Mutations in a nanobody designed against glutaredoxin-2

The target was mitochondrial glutaredoxin-2 from Endopterygota.

Target sequence: MLNFTKENAMPTTKEEVNQLIASHSIVIFSKTSCPFCKMAKQVFHNLQKEYTAIELNERNDGDEIQSILGEMTGARTVPRVFVNGVCLGGGTDVKKLYETGELQKMF

Starting nanobody (VHH), numbered sequentially along the chain: QLQLVESGGGLVQAGGSMRLSCAASGSSIKDFTGWHRQAPGKQRELVAAIMGDFPIYRDSVKGRFTISRDNTKNTVYLQMNSLKVEDTAVYYCARLDESRYVPDYWGQGTQVTVSS

Co-folded model of the target and the binder:
Amino acid sequence: MLNFTKENAMPTTKEEVNQLIASHSIVIFSKTSCPFCKMAKQVFHNLQKEYTAIELNERNDGDEIQSILGEMTGARTVPRVFVNGVCLGGGTDVKKLYETGELQKMF
Amino acid sequence: QLQLVESGGGLVQAGGSMRLSCAASGSSIKDFTGWHRQAPGKQRELVAAIMGDFPIYRDSVKGRFTISRDNTKNTVYLQMNSLKVEDTAVYYCARLDESRYVPDYWGQGTQVTVSS
């Protein structure tokens, strides 16, 4: 019997997305050419904070992750940004938190 | 109605420089304005955008291109230096919708041709 099992081909689960979120202090679910994604990344760069970008367009399970994020957060748009497990929203939400000084308080 | 008009394109030798302008009329340019380009047979791609106070760039143009905005003239600029044949394209100015995260207004485009 081939070692290929249904588990190796299983769709990404909410538990797996939660693990990605929990494994890093700053997680940005992103697409590489998205200007709002680049803006969010630049905010953390300006704060000298390392972030983990999960590039959905470079993953076979990218659409599945995006659907799960839509259900979890109420929006399917990228970026979806998490700091210490807390969803900050999208790129414009991150920009607003940065401009008001509230993002800086999370570190 | 917001209208975006690009200008400044033309023919330039590789290694040369060119400045594009995007003048807005009918409404102010908002926080999220940028440049896209489309080469023959390729999909339209982001080049640079000014996202509020944050300029962002496609990796292949970073360090060579500079985006800027003059709100008093309701105009966004793209300064292109060290031009390469690969930069040949129609360049489009676009306003990005801040809630849907997609372009919602496009200019007519200006041709940039870089010869070797």

All structures and effects on binding described here were computed, not measured.

Step 1. The best estimate for F32M was a large loss of predicted binding. In the starting design, Phe32 of CDR1 lay against target Phe36, Met39, Thr92 and Lys95. With methionine, the binder could not be placed reliably, suggesting that in this sequence context a flexible chain could not replace the ring. The starting design remained the incumbent.

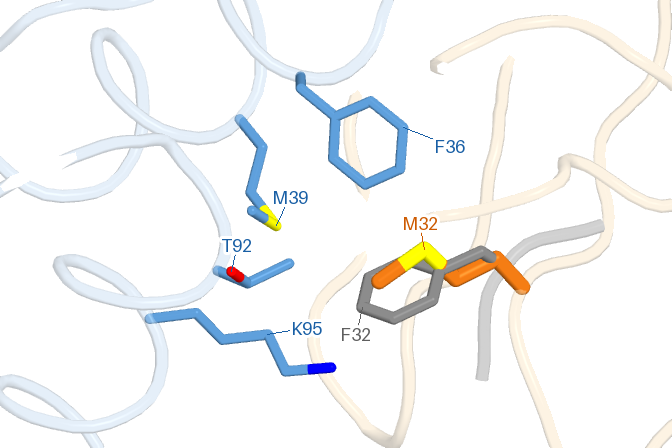
F32M with target Phe36, Met39, Thr92 and Lys95, showing the old side chain in gray, the new one in orange and target residues in blue. Each close-up shows one of several predicted models, with close polar atoms joined by dashes; the text follows the consensus of the predictions, so the two can differ.

Step 2. In the model, D97F appeared to leave the nanobody much worse at binding. Asp97 of CDR3 had only grazed target Phe36, yet the variant had no dependable binding geometry. So marginal a contact did not explain the loss, and the mutation was set aside.

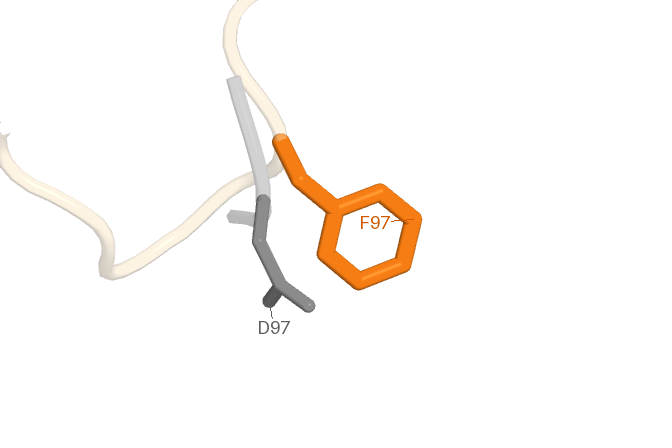
D97F, with no target residue near enough to be drawn.

Step 3. What G52Q/Y101F did, in essence, was sharply reduce predicted binding. Gly52 of CDR2 had brushed target Lys95. Tyr101 of CDR3 had contacted target Phe36, Thr77, Val78, Pro79 and Gly90, and hydrogen-bonded to Thr92 and the Gly91 and Thr92 backbone. No reliable complex emerged, and the pair was dropped. Either the missing hydroxyl or the bulk replacing glycine could have been responsible.

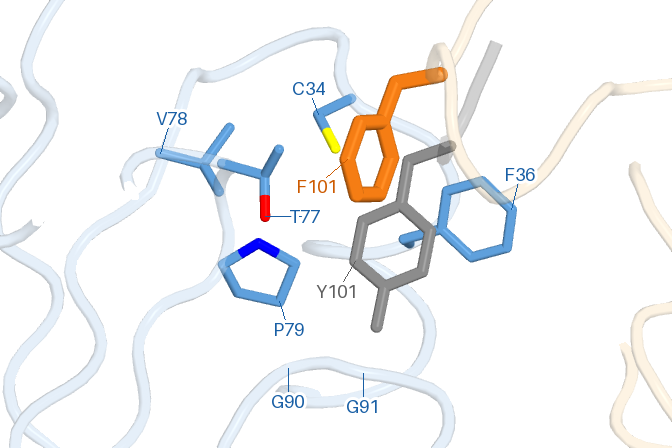
Y101F with target Phe36, Thr77, Val78, Pro79, Gly90 and Gly91.

Step 4. In terms of predicted binding, the I56T/Y101W variant was severely impaired. Ile56 of CDR2 had rested on target Pro35 and Lys38, and threonine offered them less nonpolar surface. Tryptophan replaced the hydrogen-bonding phenol of binder Tyr101 with a larger ring. The variant's placement was uncertain, the two effects were inseparable, and the incumbent stood.

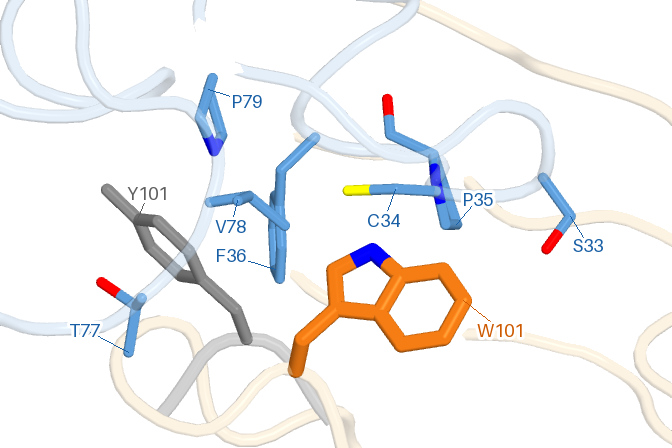
Y101W with target Pro35, Phe36, Thr77, Val78 and Pro79.

Step 5. It seemed that R100P/P103R left predicted affinity higher. In CDR3, Pro100 settled against target Thr77, which Arg100 had scarcely reached, while position 103 made no lasting contact before or after. Binder Glu98 gained contacts with target Phe36 and Gly90 and a hydrogen bond to the Gly91 backbone, and binder Asp53 no longer lay near the like charge of target Glu99. Binder Leu96 and Tyr101 lost contact with target Pro35 and Phe36, respectively. Relocating a proline may have reshaped the loop, although neither mutation was tested alone. Both were carried forward.

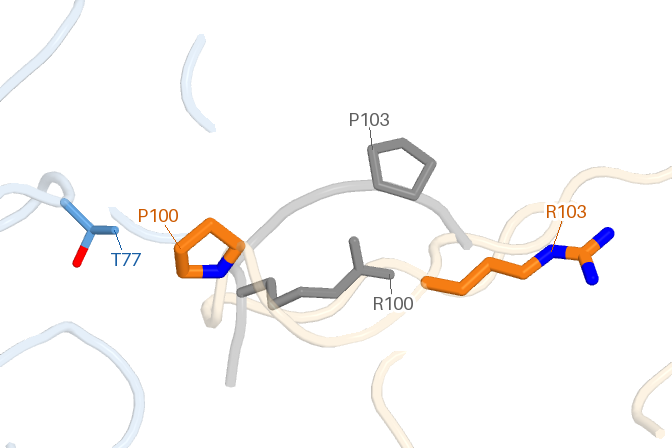
R100P/P103R with target Thr77.

Step 6. The expectation for G52E/E98S was much weaker binding. Binder Glu98 had lain against target Phe36 and Gly90, hydrogen-bonding to Thr92 and the Gly91 and Thr92 backbone. Serine was probably too short to do likewise, but glutamate at binder position 52 might also have strained CDR2. The variant gave no credible complex and was discarded.

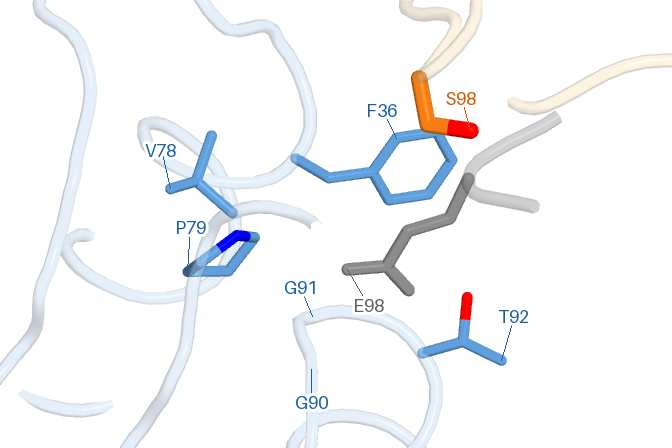
E98S with target Phe36, Gly90, Gly91 and Thr92.

Step 7. As modelled, F54W left the nanobody no better or worse at binding. Phe54 of CDR2 touched target Gln42 and Val43, and tryptophan extended this to Asn46, Lys95 and Tyr98. The site apparently had room for a larger aromatic ring without rewarding it, so Phe54 was retained.

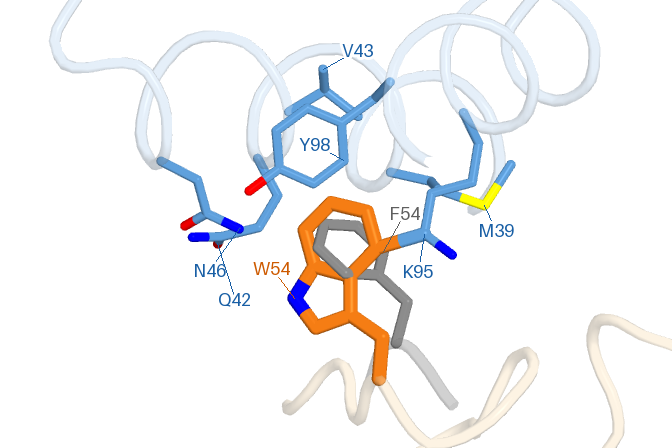
F54W with target Gln42, Val43, Asn46, Lys95 and Tyr98.

Step 8. The basic effect of F32V/E98Y was to reduce predicted binding greatly. Valine shortened the binder side chain that had covered target Phe36 and Met39, while tyrosine removed the carboxylate facing target Gly91 and Thr92. Either change could have undermined the interface. No trustworthy arrangement was obtained, and neither mutation was kept.

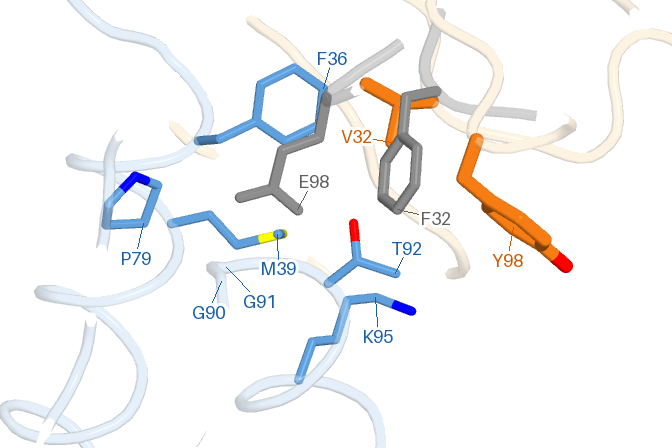
F32V/E98Y laid onto the incumbent's pose, with target Phe36, Met39, Gly90, Gly91 and Thr92.

Step 9. With respect to computed binding, the F54D/D97M variant was impaired. Binder Asp54 formed a backbone hydrogen bond with target Gln42 in place of the ring's packing against Gln42 and Val43. Binder Met97, like the aspartate, only skimmed target Phe36. New contacts of binder Met51 with target Gln42, and of binder Leu96 with target Pro35, did not compensate. Loss of the ring was the likelier cause, though unproven, and the incumbent was unchanged.

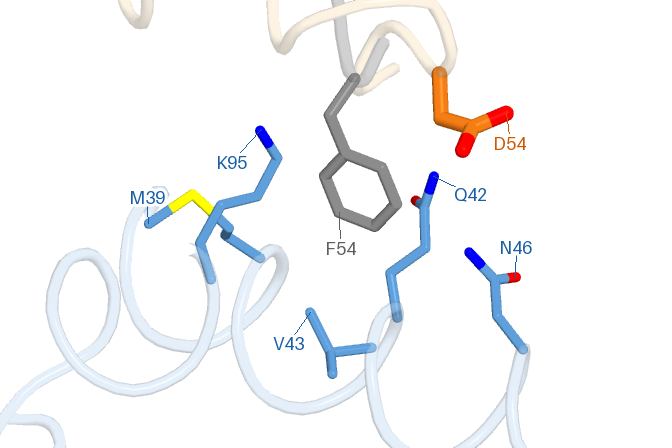
F54D with target Met39, Gln42, Val43, Asn46 and Lys95.

Step 10. F32M, now made alongside Pro100 and Arg103, seemed to leave predicted affinity far higher. Binder Met32 kept the contacts with target Phe36 and Met39 and also reached Pro35. Binder Met51, Phe54 and Leu96 gained contacts with target Thr92, Lys95 and Pro35, respectively. The reversal from step 1 suggested that a flexible nonpolar chain suited this patch once CDR3 had changed. The variant became the incumbent.

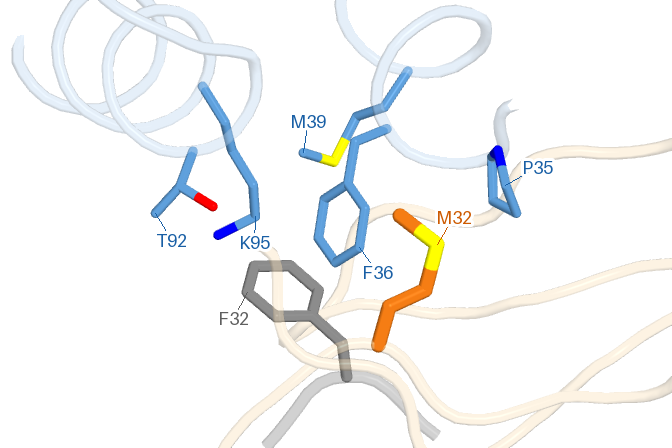
F32M with target Pro35, Phe36, Met39, Thr92 and Lys95.

Step 11. The best estimate was that M51Q/I56V markedly weakened predicted binding. In CDR2, Met51 had bridged target Met39, Thr92 and Lys95, and Ile56 had covered target Pro35, Lys38 and Met39. Glutamine added polarity and valine removed a carbon, so both plausibly eroded the packing around target Met39. The variant could not be positioned with confidence and was rejected.

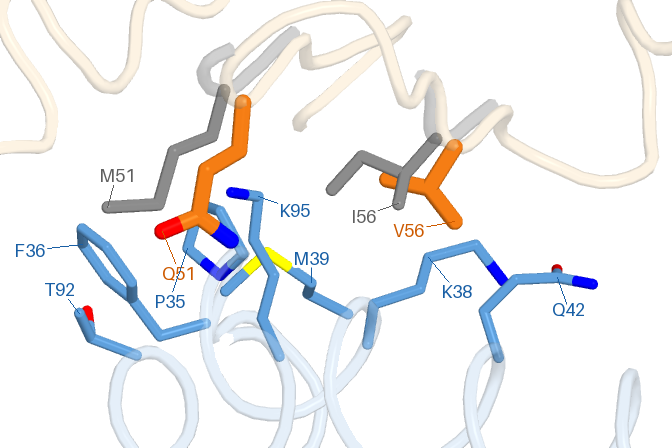
M51Q/I56V laid onto the incumbent's pose, with target Pro35, Lys38, Met39, Thr92 and Lys95.

Step 12. In the model, M32F/M51W appeared to make the nanobody far worse at binding. Binder Phe32 touched the same target residues as methionine had, whereas Trp51 kept target Met39 and Lys95 but lost Thr92. Binder Phe54 exchanged target Met39 for Asn46, and binder Ile56 lost target Pro35. The two rings may have displaced CDR2, but because step 10 was also undone, the cost of tryptophan alone was unknown. Both methionines were retained.

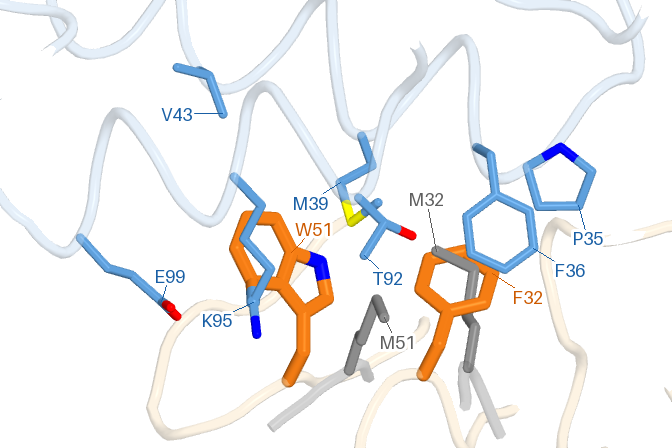
M32F/M51W with target Pro35, Phe36, Met39, Thr92 and Lys95.

Step 13. What D53T/D97F did, essentially, was boost predicted binding. Asp53 of CDR2 had no persistent contact, and threonine lightly touched target Glu99. Binder Phe97 only grazed target Phe36, as aspartate had. These contacts explained little, although removing negative charge in the vicinity of target Glu99 may have helped. D97F alone had been unfavorable in step 2, so either the altered background or its partner mutation presumably mattered. Both mutations were carried forward.

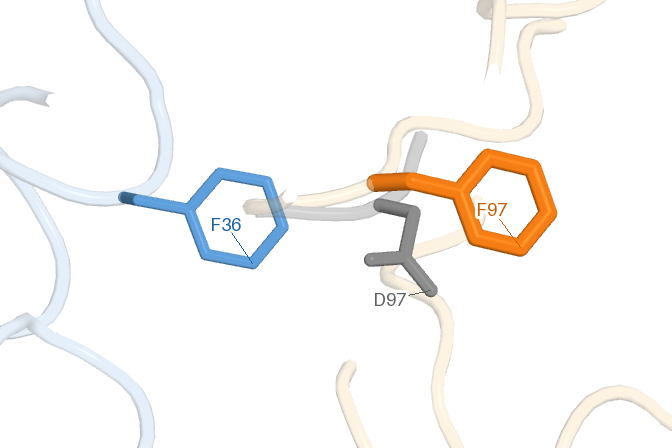
D97F with target Phe36.

Step 14. As to predicted binding, the R58Y/E98R variant was heavily impaired. Arg58 of CDR2 had made only glancing contact with target Lys38, whereas binder Glu98 had hydrogen-bonded to target Gly91 and Thr92. Arginine cannot accept hydrogen bonds from backbone amides as a carboxylate does, making E98R the more probable cause, although it was not isolated. No well-defined complex resulted, and the pair was dropped.

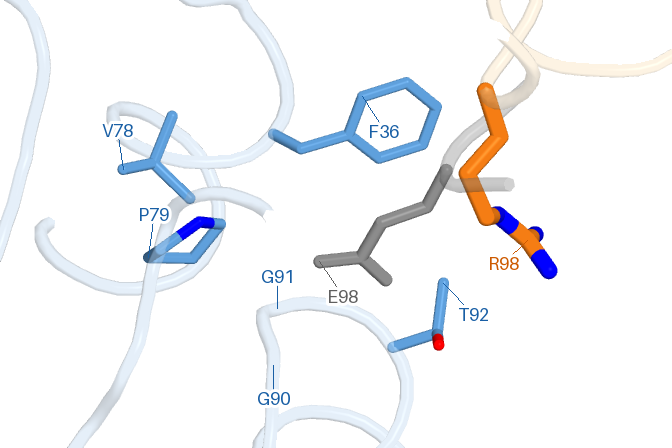
E98R with target Phe36, Gly90, Gly91 and Thr92.

Step 15. It appeared that I56T left computed affinity far lower. Binder Ile56 had contacted target Pro35, Lys38 and Met39, and threonine kept only Lys38. This single mutation suggested that the target's proline and methionine needed a larger, fully nonpolar partner. Ile56 was retained.

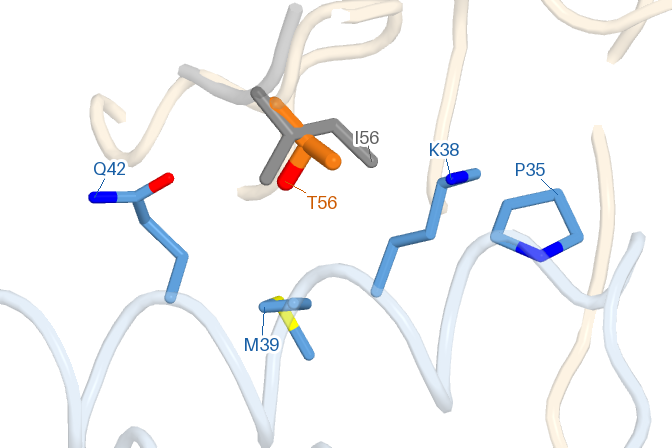
I56T with target Pro35, Lys38, Met39 and Gln42.

Step 16. The expectation for M32I was substantially weaker binding. Binder Ile32 still met target Phe36 and Met39 but no longer reached Pro35. Hydrophobicity alone thus seemed insufficient, and in this background the long, unbranched methionine probably fitted better. The incumbent stood.

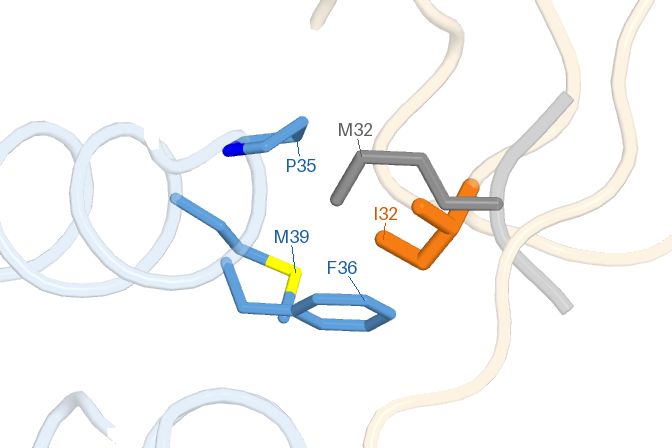
M32I with target Pro35, Phe36 and Met39.

The best design overall was that of step 13, which carried F32M/D53T/D97F/R100P/P103R. Its interface was modelled with confidence, and it was predicted to bind far better than the starting design.

Final sequence: QLQLVESGGGLVQAGGSMRLSCAASGSSIKDMTGWHRQAPGKQRELVAAIMGTFPIYRDSVKGRFTISRDNTKNTVYLQMNSLKVEDTAVYYCARLFESPYVRDYWGQGTQVTVSS

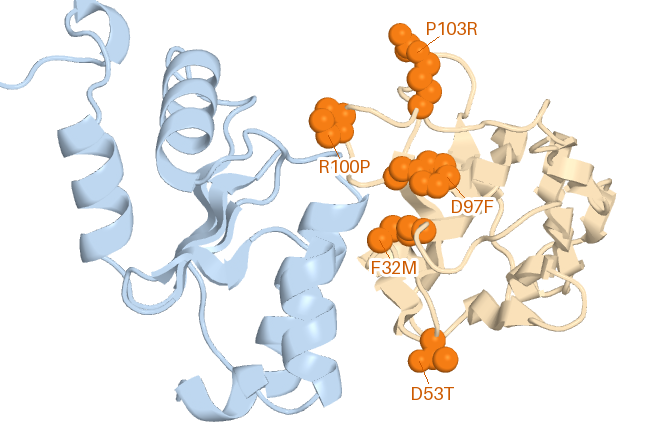
The final complex, with the target in pale blue, the binder in pale orange and side chains that differ from the start as orange spheres.

The predictions favored nonpolar coverage of target Pro35, Phe36 and Met39, shared among binder Met32, Leu46, Met51, Ile56 and Leu96. Position 56 preferred isoleucine to threonine, and position 32 preferred methionine, but only after R100P/P103R. An aromatic residue, phenylalanine or tryptophan, suited binder position 54 against target Gln42 and Val43. In CDR3, the favored arrangement placed the Glu98 carboxylate against target Gly91 and Thr92, and Pro100 against target Thr77. Binder Tyr101, prominent at the start, was not among the main final contacts. Framework Asp59 formed a salt bridge with target Lys38 but, like Leu46 and Leu96, was never varied.

The predictions disfavored β-branched residues at binder position 32 and a small polar residue at 56. On the weaker evidence of paired mutations, they also argued against replacing binder Met51, Gly52 or Glu98, placing aspartate at 54, or altering Tyr101 in the starting loop. Because these preferences could depend on the rest of the binder, a mutation disfavored in one background merited another test after CDR3 had changed.